# Design review: a nanobody against a DUF4399 domain-containing protein

Target, a DUF4399 domain-containing protein: MTPSTSRRWLAAAACVGLFAAAGAARADGVSFVEPKDGATVSSPVHVKFAVDGMTVAPAGTTTPGTGHHHLLIDSGPLPKGEVVPANDKSLHYGKGQTEADVPLPPGDHTLTAQFADGAHRSDGPDWAQTVTVHVK

Starting nanobody, numbered sequentially rather than by an antibody scheme: DVQLQESGGGLVQAGGSLRLSCAASGSIDDLQLMGWWRQAPGKEREFVARIAKNAPPLLADSVKGRFTISIDSAENTLALQMNRLKPEDTAVYYCFAFDGDTYWGQGTQVTVSS

Structure prediction before any mutation:
């Protein structure tokens, strides 16, 4: 009866390994491919987004299920329907870009990837991710 | 695709002034953000100043009160006025711009002699 116990142990580890091996297997939402949360980075900071459950399209696109990324520096996710501001701490990737090099001053920053529709309205906190980085 | 070209670098004595310019190939009014970074020999590239249409300029603490950043829409240029220059301001100065893509100039050398 001992082999079934070790196989359950291996199955549990394999389930953990399978979910870990699926590594990028995420529910619908937005994530940073880079940088990782807590990373120490040099400026300019390489930023790369991913979205699951929606399609990236340029600003102005009205097709349901499409949108584009905004990067919020030192602020968190926005409520659904709120127009994402446009300023030096709120960059928008309105051509459908999913990566860029972002100059940031030294220090600790939060970076929030916020997905938004073609009119720049936030899709809400379920379509956002915040990471913390230390910029040297 | 935006091309950036810096000019106005050179040799200046400590306490002097220098004005850098950055010309953009497209309209500056279409850019979300512009700025200046610098790299001294053997150092990492460091932030100097940035400017956006709808925000006050931001300057590094080391240059506040000495440097001014501005946009001249008529000339389609970004400028950095550098006053009361110090030897530690010696660096290659890079123009930076952002419109969803990131652009860098080739750099212009500023040398401040003591």
């Amino acid at each position: 009866m001992t082999p079934s116990t070790s196989r359950r142990w291996l199955a549990a580890a394999a389930c953990v390994g399978l979910f870990a091996a699926a590594g990028a297997a995420r529910a619908d939402g937005v994530s940073f491919v880079e940088p990782k949360d807590g990373a120490t980075v040099s400026s300019p900071v390489h930023v790369k987004f991913a979205v699951d459950g929606m399609t990236v399209a340029p600003a102005g696109t009205t097709t349901p299920g499409t949108g584009h990324h905004h990067l919020l520096i030192d602020s968190g996710p926005l409520p659904k329907g709120e127009v994402v501001p446009a300023n030096d701490k709120s960059l928008h990737y309105g051509k459908g870009q999913t990566e860029a090099d972002v100059p940031l001053p030294p220090g600790d920053h939060t970076l929030t990837a916020q997905f938004a529709d073609g009119a720049h309205r936030s899709d809400g906190p379920d379509w956002a991710q915040t990471v913390t980085v230390h910029v040297k | 695709d935006v091309q950036l070209q810096e000019s106005g670098g050179g040799l200046v004595q400590a306490g002097g002034s220098l004005r850098l310019s950055c010309a953009a190939s497209g309209s500056i009014d279409d850019l979300q953000l512009m700025g200046w970074w610098r790299q001294a020999p053997g150092k990492e590239r460091e932030f100097v100043a940035r400017i956006a249409k709808n925000a006050p300029p931001l300057l590094a603490d080391s240059v506040k009160g000495r440097f001014t950043i501005s946009i001249d829409s008529a000339e389609n240029t970004l400028a950095l006025q550098m006053n009361r220059l110090k030897p530690e301001d010696t660096a290659v100065y890079y123009c930076f711009a952002f419109d969803g893509d990131t652009y860098w100039g080739q750099g212009t050398q500023v040398t401040v002699s003591s």

All structures and binding changes here were computed, not measured.

## Trial 1: D99N+G100L

In the binder's CDR3, D99 formed a salt bridge with target K95, and the G100 backbone hydrogen-bonded to target Q97. D99N+G100L yielded a much looser predicted binder than the starting design.

The variant could not be placed reliably. Lost charge or leucine's bulk may have been responsible, but the two were not separated.

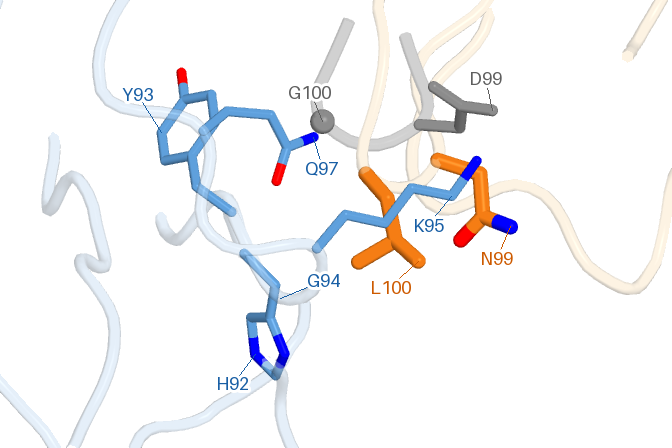
D99N+G100L near target Y93, K95 and Q97, with old side chains gray, new ones orange and target residues blue. Throughout, dashed lines are the polar contacts of just the one model drawn; the text goes by what most predictions agree on, which may be fewer bonds.

## Trial 2: L58K+F98K

The binder's L58, in CDR2, grazed target P105, while F98, in CDR3, lay against target L91 and Y93. Predicted binding by the L58K+F98K variant trailed the incumbent's by far.

No dependable complex emerged. Both swaps brought charge to largely nonpolar contacts, so either could have been costly.

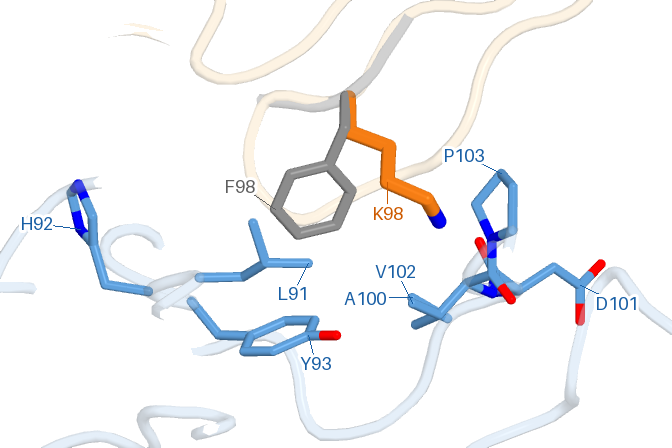
F98K, overlaid on the earlier design's pose, near target L91, Y93 and V102.

## Trial 3: L33P+F98R

The binder's L33, in CDR1, rested on target D88, and F98 on target L91 and Y93. L33P+F98R was expected to come out well behind the incumbent.

Its placement was uncertain. Proline may have distorted CDR1, or arginine may have suited the hydrophobic patch poorly.

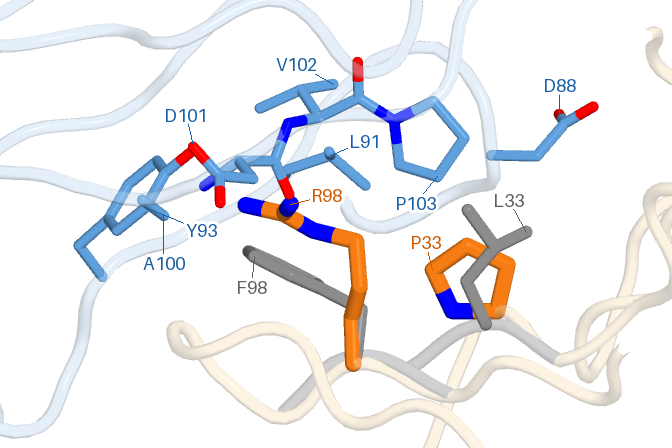
L33P+F98R, overlaid on the earlier design's pose, near target D88, L91 and Y93.

## Trial 4: R50H+D101E

The binder's R50, in CDR2, made a salt bridge with target D88, and its D101, in CDR3, sat against target Q97. Carrying R50H+D101E, the binder was predicted to attach more firmly, and it became the incumbent.

H50 pressed against target D88 and hydrogen-bonded to it, while E101 only brushed target Q97 and A100. Binder N54 gained a hydrogen bond to the target's A86 backbone, binder T102 settled against target P103, and binder G100 lost its bond to target Q97. The shorter histidine may have let the surfaces fit better, though neither swap was tried alone.

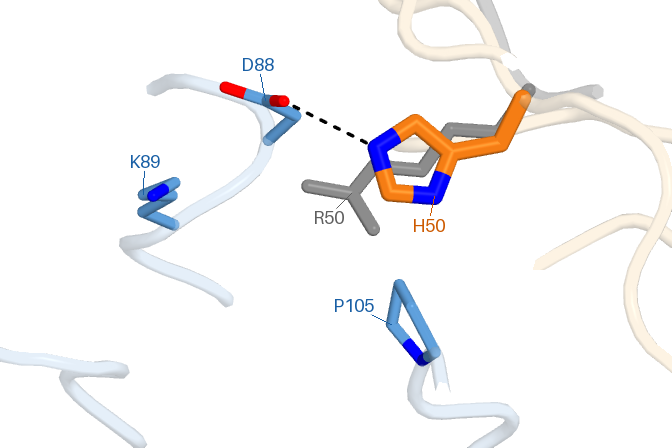
R50H beside target D88, K89 and P105.

## Trial 5: F98Y

This swap added a hydroxyl to the binder ring that met target L91 and Y93. Applied to the incumbent, F98Y gave a far weaker modelled binder.

No trustworthy arrangement was found. The site probably lacked either room or a hydrogen-bond partner for the hydroxyl.

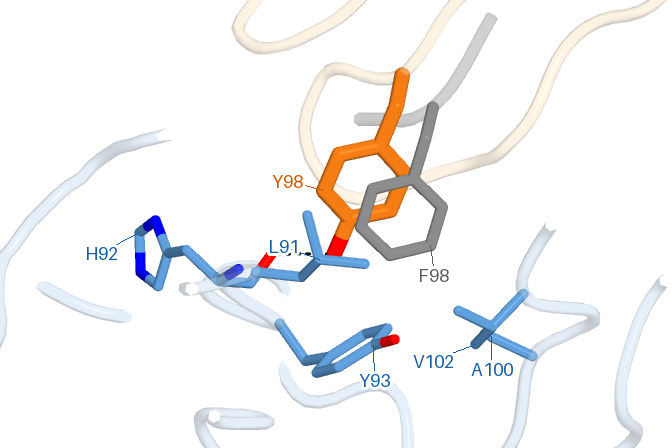
F98Y beside target L91, Y93 and V102.

## Trial 6: L58I

Binder L58 made only glancing contact with target P105. Computed binding by the L58I variant fell far short of the incumbent's.

I58 skimmed target D88 instead, and binder A55 lost its packing against that residue. Branching nearer the backbone may have shifted CDR2, but these small contact changes did not explain so large a drop.

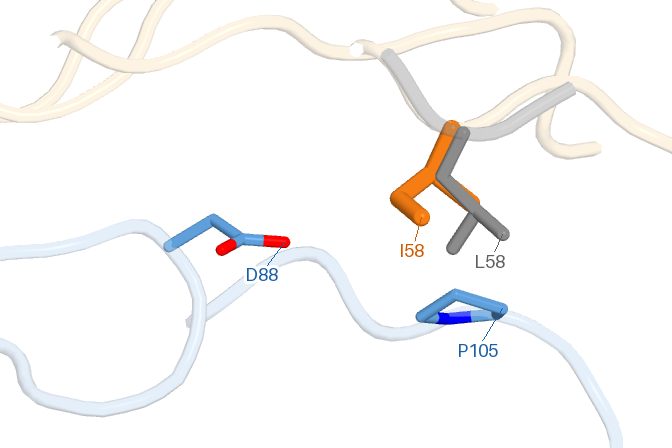
L58I with target D88 and P105.

## Trial 7: H50Q+F98Y

Binder H50 hydrogen-bonded to target D88, and F98 covered target L91 and Y93. The prediction put H50Q+F98Y far behind the incumbent.

The complex could not be modelled with confidence. F98Y alone had done the same, so little was learned about glutamine.

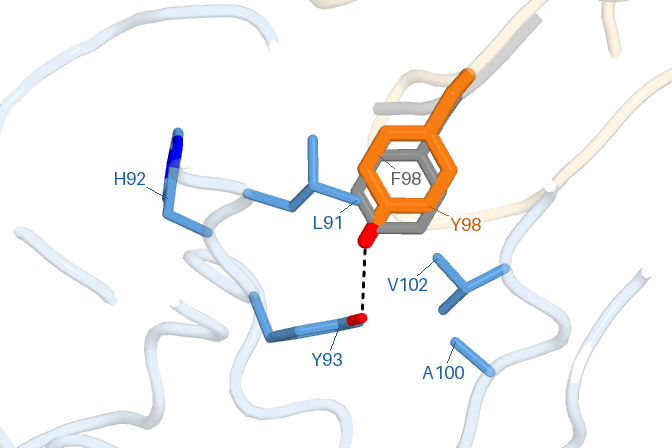
F98Y near target L91, H92 and Y93.

## Trial 8: H50F+F96V

Binder H50 held target D88, while F96, in CDR3, leaned on target P103. With H50F+F96V, the binder was expected to attach much less firmly.

Both new side chains met target P103. Binder L33, W37 and N54 lost their respective contacts with target D88, L104 and A86. Phenylalanine cannot replace histidine's hydrogen bond, and valine offers less surface than a ring, so either swap could have unsettled the interface.

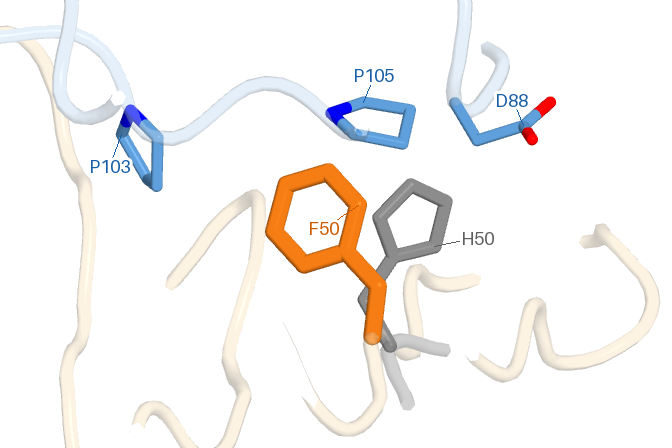
H50F with target D88, P103 and P105.

## Trial 9: A55G

The binder's A55, in CDR2, rested against target D88. A55G yielded a tighter predicted binder and was carried forward.

G55 had no persistent target contact, and binder N54 lost its bond to target A86, but binder A52 gained packing against target N87. Removing the methyl group, or freeing the backbone, may have let the loop seat more comfortably.

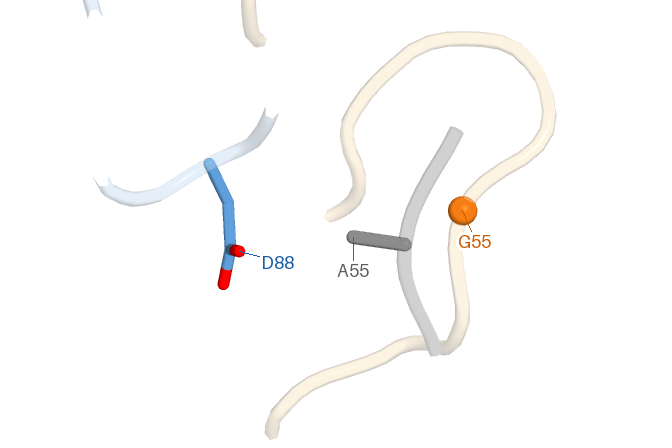
A55G beside target D88.

## Trial 10: F96L

The ring of binder F96 lay on target P103. Modelled binding by the F96L variant lagged far behind the incumbent's.

L96 still reached that proline, but binder W104 no longer did, and binder L33 lost target L91. The ring probably supported the surrounding packing in a way that smaller aliphatic side chains could not.

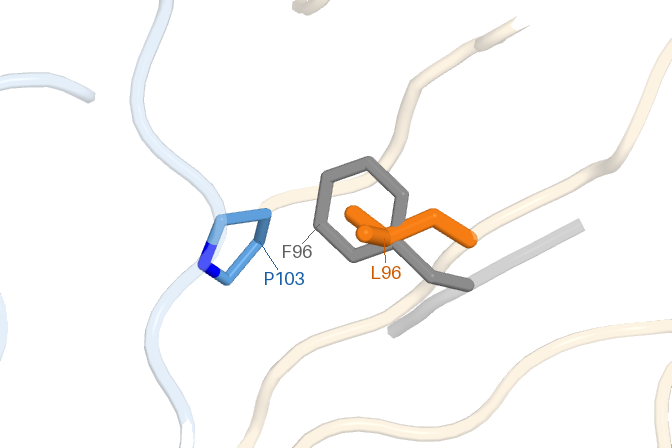
F96L beside target P103.

## Trial 11: F98H+E101D

Binder F98 contacted target L91 and Y93, while E101 lightly touched target Q97 and A100. F98H+E101D was predicted to finish well behind the incumbent.

H98 packed against target Y93 and hydrogen-bonded to it but gave up L91, and binder D101 grazed target K95 and Q97. Binder L33 also lost target L91, and W104 lost target P103. The new bond apparently could not repay the lost packing, although the reversal at position 101 may have contributed.

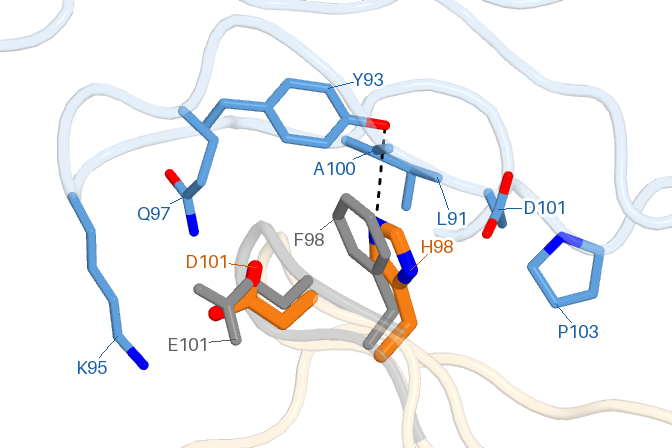
F98H+E101D near target L91, Y93, K95 and Q97.

## Trial 12: F98W

This swap enlarged the binder ring facing target L91 and Y93. Carrying F98W, the binder was computed to hold on far less firmly.

It had no reliable binding orientation. Together with F98Y, this suggested a site closely matched to phenylalanine's size and nonpolar edge.

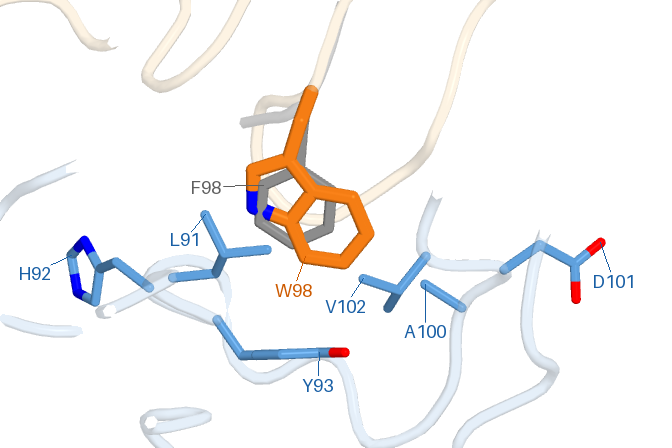
F98W near target L91, Y93 and V102.

## Trial 13: G100A

Binder G100 skimmed target H92, Y93, Q97, E99 and A100. G100A produced a much looser binder in the prediction.

The new alanine packed against target Q97, so the contacts alone did not explain the loss. The loop may need glycine's backbone freedom or close approach, which would also fit the earlier result involving leucine.

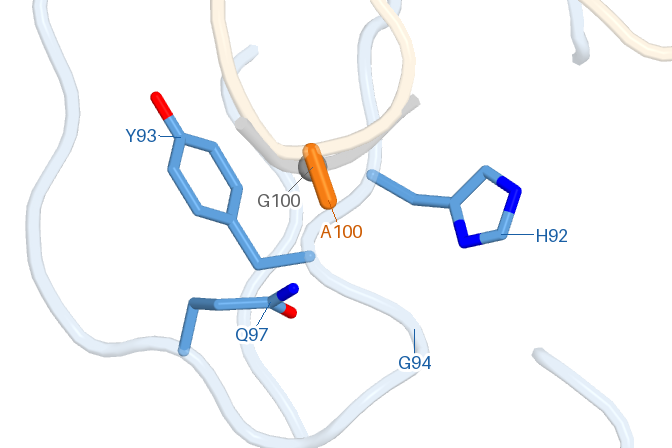
G100A near target H92, Y93 and Q97.

## Trial 14: Q32N+L58F

The binder's Q32, in CDR1, lay against target H92 and hydrogen-bonded to its backbone, while L58 brushed target D88 and P105. Predicted binding by Q32N+L58F was far below the incumbent's.

No convincing placement resulted. Asparagine may have been too short to keep the bond, or phenylalanine too bulky at position 58.

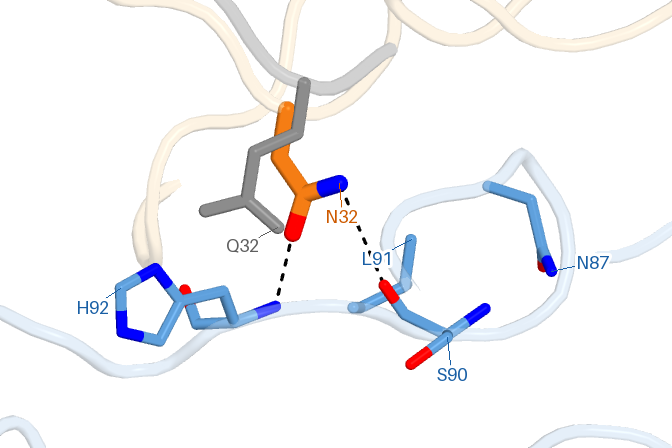
Q32N near target S90, L91 and H92.

## Trial 15: D99N+Y103A

In the binder's CDR3, D99 by now only grazed target K95 and Q97, and Y103 had no lasting target contact. D99N+Y103A was expected to come out ahead of the incumbent, and both swaps were kept.

N99 lightly touched target Q97, and A103 made no consistent contact, leaving the gain unexplained. That D99N was tolerated here pointed toward G100L as the problem in trial 1, though the backgrounds differed.

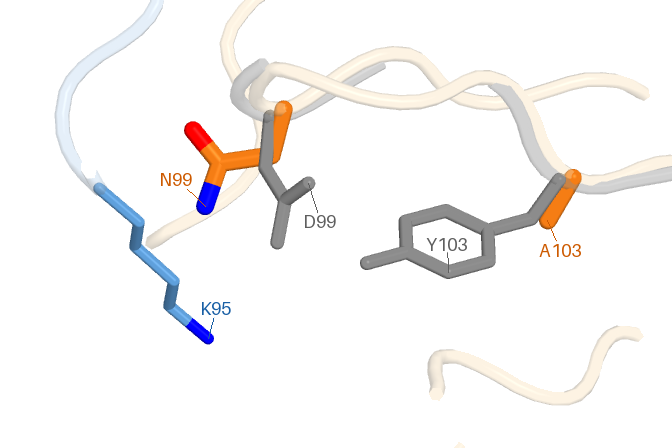
D99N+Y103A with target K95.

## The design carrying R50H+A55G+D99N+D101E+Y103A

The best design overall was: DVQLQESGGGLVQAGGSLRLSCAASGSIDDLQLMGWWRQAPGKEREFVAHIAKNGPPLLADSVKGRFTISIDSAENTLALQMNRLKPEDTAVYYCFAFNGETAWGQGTQVTVSS

It was predicted to bind far better than the start, and its interface was modelled with confidence.

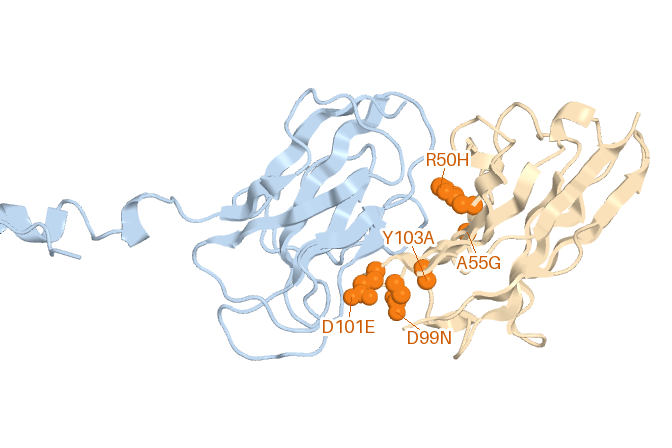
The whole final complex, with the target pale blue, the binder pale orange and side chains that differ from the start as orange spheres.

## What this target wants from a binder

The predictions favored phenylalanine at binder position 98, against target L91 and Y93, and at 96, against target P103. Framework residues W37, F47 and W104, never varied, extended the packing along target P103 to P106.

Hydrogen bonds bordered this core: binder Q32 to target H92, binder H50 to target D88, and binder T102 to the target's D101 backbone. Polar side chains appeared to suit these positions, though no single swap tested that. The predictions also preferred glycine at binder positions 55 and 100, and leucine at 58, beside target P105. Binder H50 with E101, and N99 with A103, were supported only as pairs.

The predictions argued against larger, polar or charged replacements for binder F98, smaller aliphatic ones for F96, isoleucine at 58, and added bulk at G100. Even conservative swaps at these positions carried large predicted costs.